Researcher: The target is a colicin D C-terminal domain-containing protein from Pseudomonadota, possibly just one domain of it: MGLAGGINLYAYAPNPILWTDPLGLSACGVNFNKSQIQKKFKHAEDFGISGSANKQNFEAFEQAMKNHIELPTTVNISGTYRWKQDVIHYFDPKTGLNVMADKSGNFISGWKLSERQIADLVELGNVF

The starting design is a 77-residue minibinder: DEEEERDKKLEKELKKLIFDLLKKGIEGVEAKKKLLELAEKLYPDEDPDDVVNIYDKVWPKVEKEIKILRKIKKELQ

Backbone model:
């Protein structure tokens, strides 16, 4: 029984999402609606995307946020945005970058947090 | 540019709201929540990300100003 033969040993590994059909799903489980990407493109420079608001850069921004969410240093913090919207914060303490999605997995926004915003997130679970 | 000028105008207006709240003794988390309520009502077309980040920028400046004014008032009494 070897992995090279295509035998599935994931019955002992607890990541069944890799074994569901992800057609139409993002690799991180967050849905990046195209209009929301465009609306939030003002934050793209924080994620290393510079230049005009165009299709190529919208796609690069989306991919950069997907990569951010999947980083091993990124932690998931269940909390709020503006004290009222329930979100998951995908926060990387090494960079200060944060991406927010609602509890259904829909992308909301993201940017590089200030030191005060990081303190609030860590202490209160809220980005203000 | 028009976006930068709009941001400066919003910053000026939010600074006044923050100043009024702090002057009334409304501080901390209560003041932040009150500001967000007022900003959403007064500026419903603004992206809330901008309100949040302009607030983060200006709040410490206004706190310093209020602290100075309170110290001066105490010394004059």
């Amino acid at each position: 029984m070897g992995l090279a033969g295509g035998i599935n040993l994931y019955a002992y590994a607890p990541n069944p999402i890799l074994w569901t059909d992800p057609l139409g799903l993002s690799a991180c489980g967050v849905n990046f609606n195209k209009s929301q990407i465009q609306k939030k493109f003002k934050h793209a420079e924080d994620f290393g995307i510079s230049g005009s608001a165009n299709k190529q850069n919208f796609e690069a921004f989306e991919q950069a946020m997907k990569n951010h969410i999947e980083l091993p240093t990124t932690v998931n913090i269940s909390g709020t945005y503006r004290w009222k919207q329930d979100v998951i914060h995908y926060f990387d303490p090494k960079t200060g970058l944060n991406v927010m999605a609602d509890k259904s997995g829909n992308f909301i926004s993201g940017w590089k947090l200030s030191e005060r915003q990081i303190a609030d997130l860590v202490e209160l679970g809220n980005v203000f | 540019d028009e976006e930068e000028e709009r941001d400066k105008k919003l910053e000026k207006e939010l600074k006044k709201l923050i100043f009024d709240l702090l002057k009334k003794g409304i501080e901390g988390v209560e003041a932040k929540k009150k500001l967000l309520e007022l900003a959403e009502k007064l500026y419903p077309d603004e992206d809330p990300d901008d309100v949040v980040n302009i607030y983060d920028k200006v709040w410490p400046k206004v706190e310093k100003e209020i602290k100075i004014l309170r110290k001066i008032k105490k010394e004059l009494q």

What is the site like?

Modeller: The target presents aromatic Y81, W83, W111 and F128 among basic K40, K42, R82, K84 and R116. The binder meets them with helix 2, helix 3 and the connecting loop. All structures and binding effects here are computed, not measured. Each binder mutant is compared with the reference, the best design so far.

Researcher: What does E40D/D49Y do?

Modeller: It is predicted to weaken binding greatly. In the reference, binder E40 forms salt bridges with target R82 and K84, while D49 pairs with target K40 and hydrogen-bonds to H43, Y81 and S109. The mutant has no reliable placement. Bulky, uncharged tyrosine probably disrupts that network, though shortening E40 may contribute.

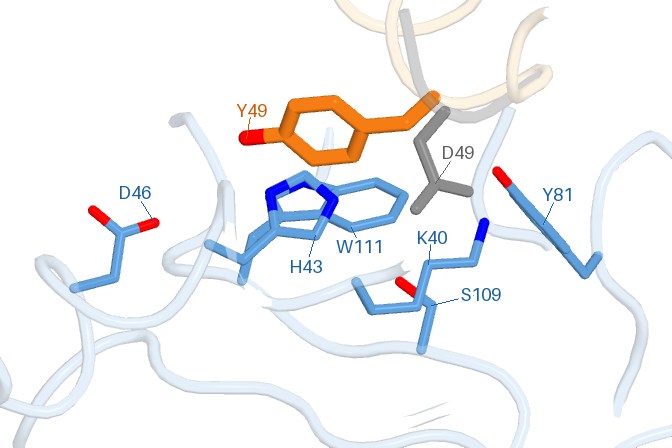
D49Y laid onto the earlier design's pose near target K40, H43, Y81 and S109, with the old side chain gray, the new one orange and target residues blue. These views use one predicted model apiece and draw its polar contacts as dashes; only those that persist from model to model count as bonds in the text.

Researcher: And K32I/V52M?

Modeller: That is computed to be unfavorable. Isoleucine gives up the salt bridge to target D120 and rests against R116 and F128. Methionine keeps valine's target neighbours, Y81, R82, W111 and F128, but binder D49 loses its backbone hydrogen bond to target Y81, and binder Y55 leaves target F128. Lost charge pairing or crowding could be responsible.

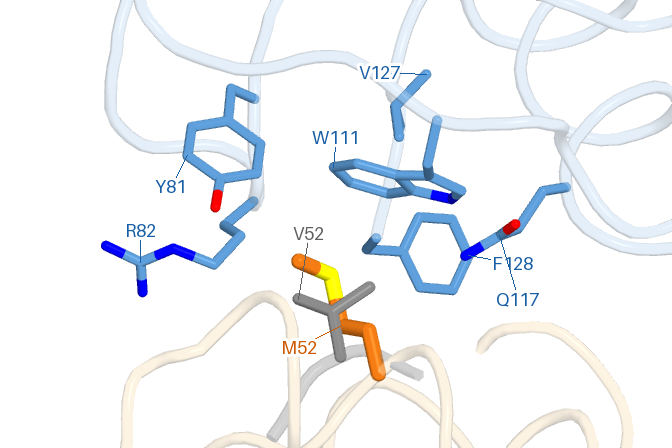
V52M among target Y81, R82, W111 and F128.

Researcher: How about N53R/D56K?

Modeller: It is far less likely to bind, by the model. Binder N53 hydrogen-bonds to target W111 and Q117, and binder D56 engages target S114 and R116. With the swaps, no dependable complex emerges, plausibly because long, positive side chains fit poorly near that arginine.

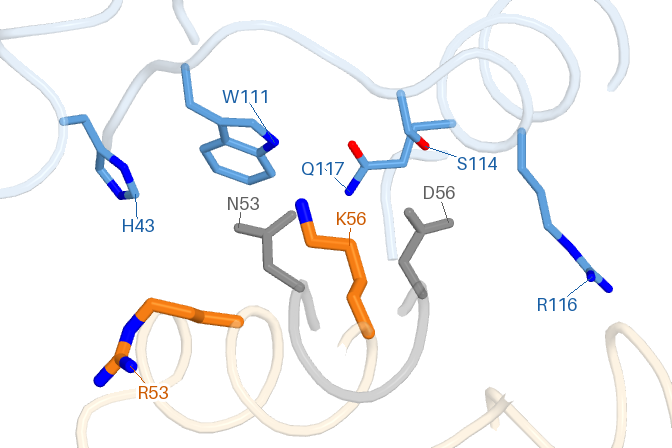
N53R/D56K with target W111, S114, R116 and Q117.

Researcher: What happens with K32R/Y55W?

Modeller: The pair is predicted to be harmless but no help, so the reference stays. Arginine keeps the bridge to target D120 while lying near the like charge of R116. Tryptophan touches target F128 as tyrosine does, and binder V52 loses contact with target W111.

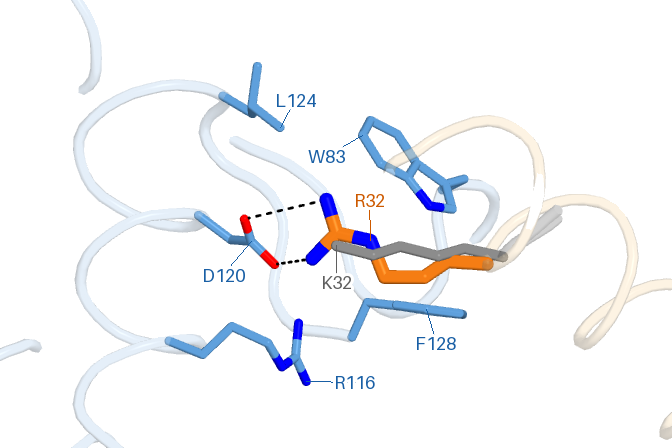
K32R beside target R116, D120 and F128.

Researcher: And D50Y/V52L?

Modeller: This mutant is far inferior by the score. Tyrosine removes the charge that pairs binder D50 with target K42, and leucine adds bulk where valine sits among the target's aromatic rings. Either could matter, but the mutant's position is too uncertain to read contacts.

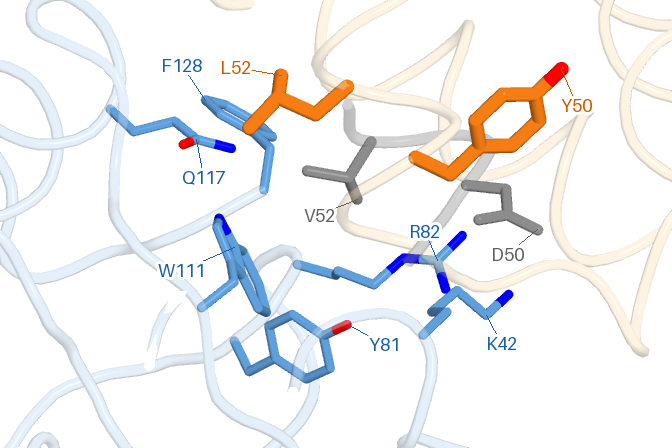
D50Y/V52L with target K42, Y81, W111 and F128.

Researcher: What about D7N/L36E?

Modeller: It is predicted to strengthen binding, and both swaps enter the reference. Glutamate retains leucine's packing against target R82 and F128, reaches W83 and adds a salt bridge to R82. Binder position 7, in helix 1, has no lasting target contact, so the bridge is the likelier cause, though it is not tested alone.

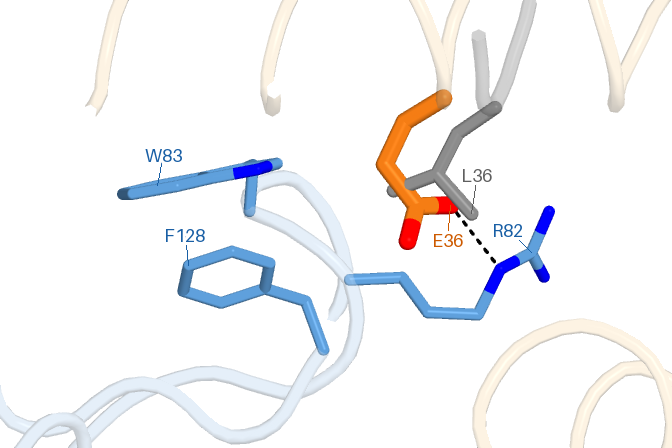
L36E beside target R82, W83 and F128.

Researcher: How does E36L/N53Q compare?

Modeller: It is predicted to be harmful, and the reference stands. Leucine forfeits the bridge to target R82, although binder E40 picks one up. Glutamine still leans on target W111 but lacks asparagine's hydrogen bonds to W111 and Q117. Both losses may count.

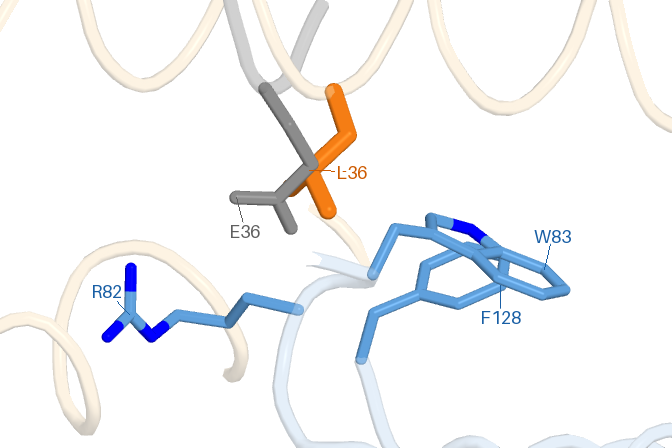
E36L beside target R82, W83 and F128.

Researcher: And K32E/N53Q?

Modeller: By the model, it is more likely to bind, and it becomes the reference. Reversing the charge trades a bridge to target D120 for one to R116 and adds a hydrogen bond to W83, although D120 is now a nearby like charge. Binder W59 also meets target F128. Glutamine again loses asparagine's hydrogen bonds, so the gain may come despite that swap.

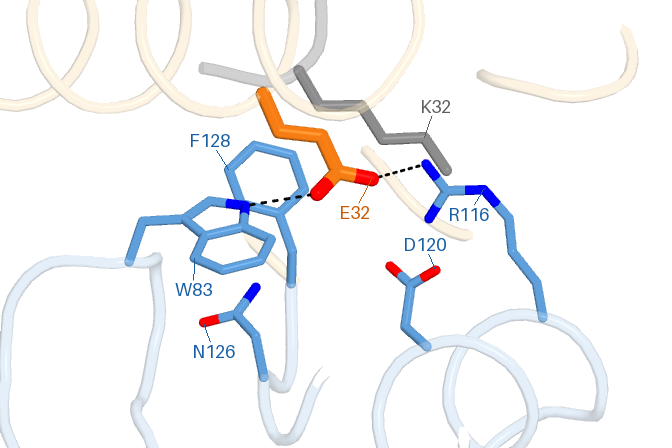
K32E among target W83, R116 and D120.

Researcher: How does E36D/D47N fare?

Modeller: It is computed to be unfavorable and is not kept. Aspartate at 36 still bridges to target R82 and K84, but neutral asparagine only grazes target K40 and K42, both of which pair with binder D47 in the reference. The loop's lost salt bridges are the probable cost.

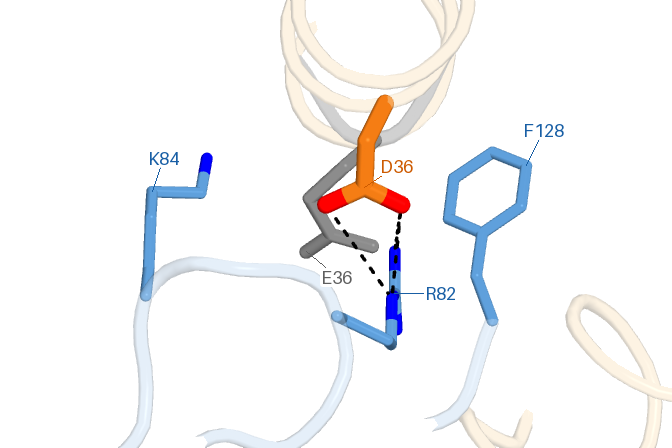
E36D beside target R82, K84 and F128.

Researcher: What does Q53I/P60D do?

Modeller: It is computed to be neutral, so the reference is unchanged. Isoleucine lies against target W111 just as glutamine does, with no hydrogen bond to lose. Binder position 60 makes no consistent target contact as either residue.

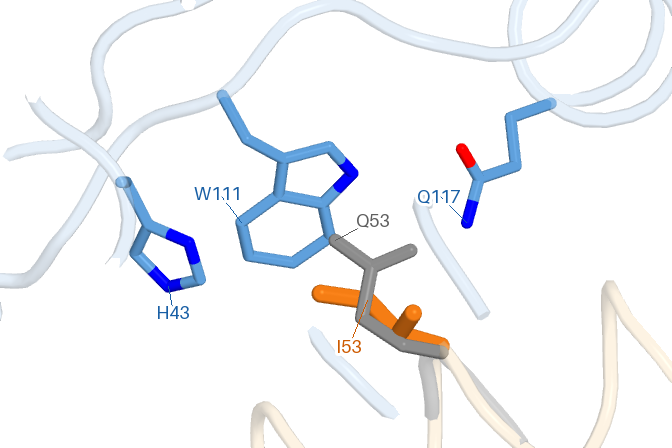
Q53I near target H43, W111 and Q117.

Researcher: And Q53N/Y55A?

Modeller: This pair is superior by the score, and both swaps are carried forward. Asparagine regains its hydrogen bonds to target W111 and Q117, suggesting that the shorter amide has the appropriate reach. Alanine gives up tyrosine's contact with target F128. That ring seems dispensable here, but whether removing it helps is unresolved.

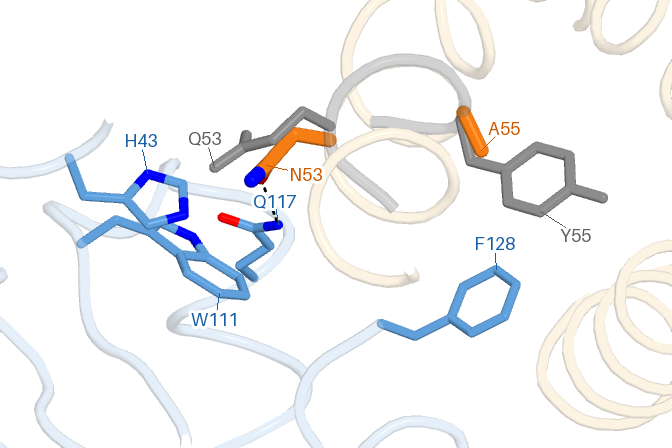
Q53N/Y55A with target W111, Q117 and F128.

Researcher: How about D47E/V52K?

Modeller: It is predicted to be very harmful, with no trustworthy bound arrangement. In the reference, loop residue D47 bridges to target K40 and K42, and glutamate keeps that charge but alters its reach. Lysine puts a positive charge into valine's largely aromatic pocket beside target R82, probably the greater problem.

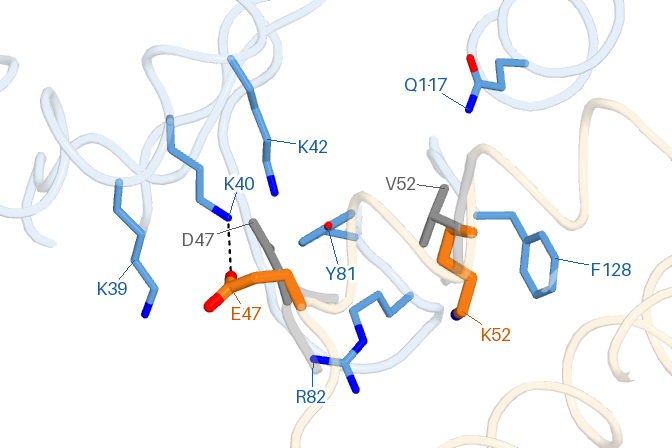
D47E/V52K with target K40, K42, Y81, R82 and F128.

Researcher: What about E11G/E36Y?

Modeller: Binding is predicted to weaken. Tyrosine lies against target R82 and F128 and hydrogen-bonds to the F128 backbone, but the salt bridge to R82 passes to binder E40, and binder L35 loses its contact with target F128. Position 11 has no regular target partner, though glycine could destabilize the binder's first helix.

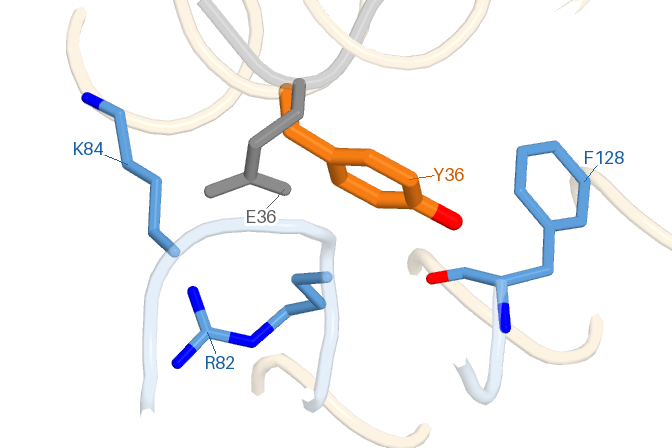
E36Y beside target R82, K84 and F128.

Researcher: And D50E/V52A?

Modeller: That mutant is inferior by the score. Glutamate preserves the bridge to target K42, whereas alanine reaches only target F128, losing Y81, R82 and W111. An underfilled pocket is the likelier explanation.

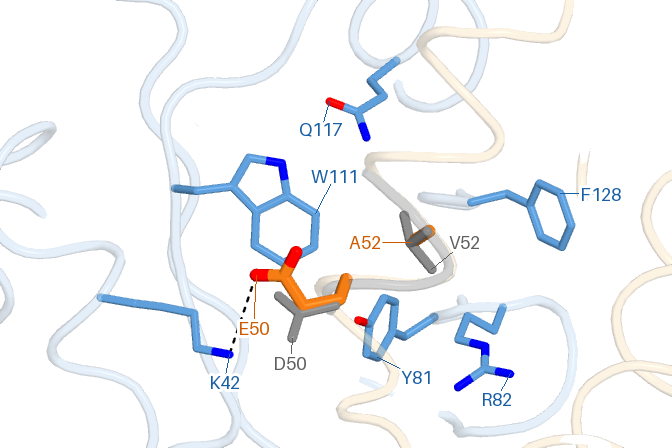
D50E/V52A with target K42, Y81, R82, W111 and F128.

Researcher: What happens with E32Q/E36L?

Modeller: It is about level by the score, so the reference stays. Glutamine keeps the hydrogen bond to target W83, and leucine nestles against target R82 and F128. These positions' salt bridges to target R116 and R82 disappear, suggesting that neutral contacts can substitute in this background.

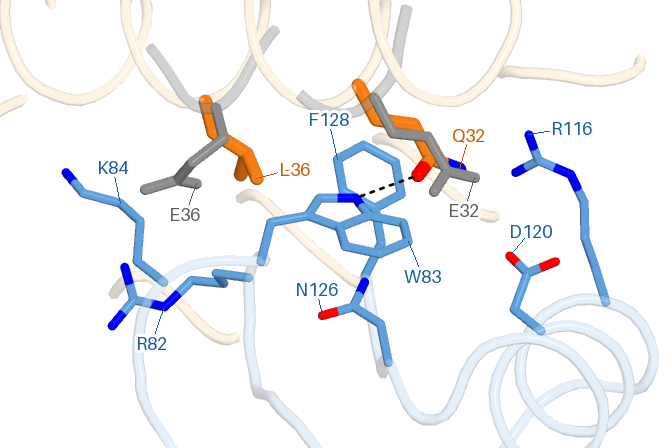
E32Q/E36L with target R82, W83, R116 and F128.

Researcher: And D20R/E32K?

Modeller: By the model, it is about as likely to bind, and it is not kept. Lysine pairs with target D120 instead of R116 and touches W83 and F128, so this spot apparently accepts either charge. Binder position 20 has no persistent target contact before or after.

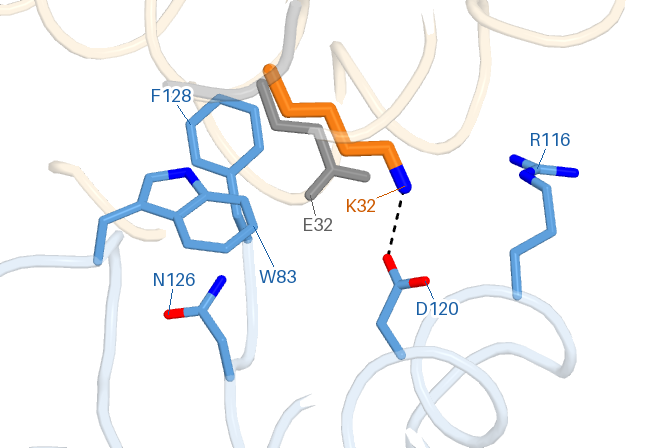
E32K among target W83, R116, D120 and F128.

Researcher: Which design is best overall?

Modeller: The reference reached with Q53N/Y55A. It differs from the start by D7N/K32E/L36E/Y55A and is far more likely to bind, by the model, with a confidently predicted interface: DEEEERNKKLEKELKKLIFDLLKKGIEGVEAEKKLEELAEKLYPDEDPDDVVNIADKVWPKVEKEIKILRKIKKELQ

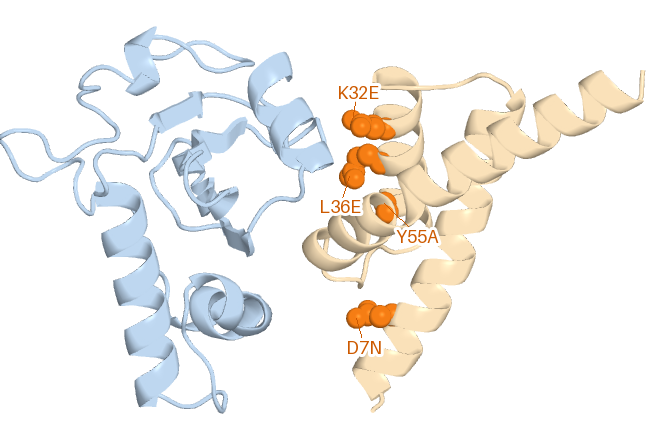
The final complex, with the target pale blue, the binder pale orange and side chains that differ from the start as orange spheres.

Researcher: What does this target want from a binder?

Modeller: The predictions favor acidic side chains around a compact hydrophobic centre. Binder D47, D49 and D50 meet target K40 and K42, with D49 also holding a hydrogen-bond network, and binder D56 pairs with target R116. Valine suits binder position 52, since every mutant with a larger, smaller or charged residue there fares worse, though always alongside another swap. Asparagine at 53 supplies hydrogen bonds that glutamine and isoleucine lack.

On binder helix 2, glutamate at 36 suits target R82, although leucine can serve in one background. Position 32 tolerates either charge or a neutral amide, and position 55 in helix 3 needs no ring. The predictions argue against neutralizing the binder's acidic cluster, resizing V52, or placing positive charges together at 53 and 56.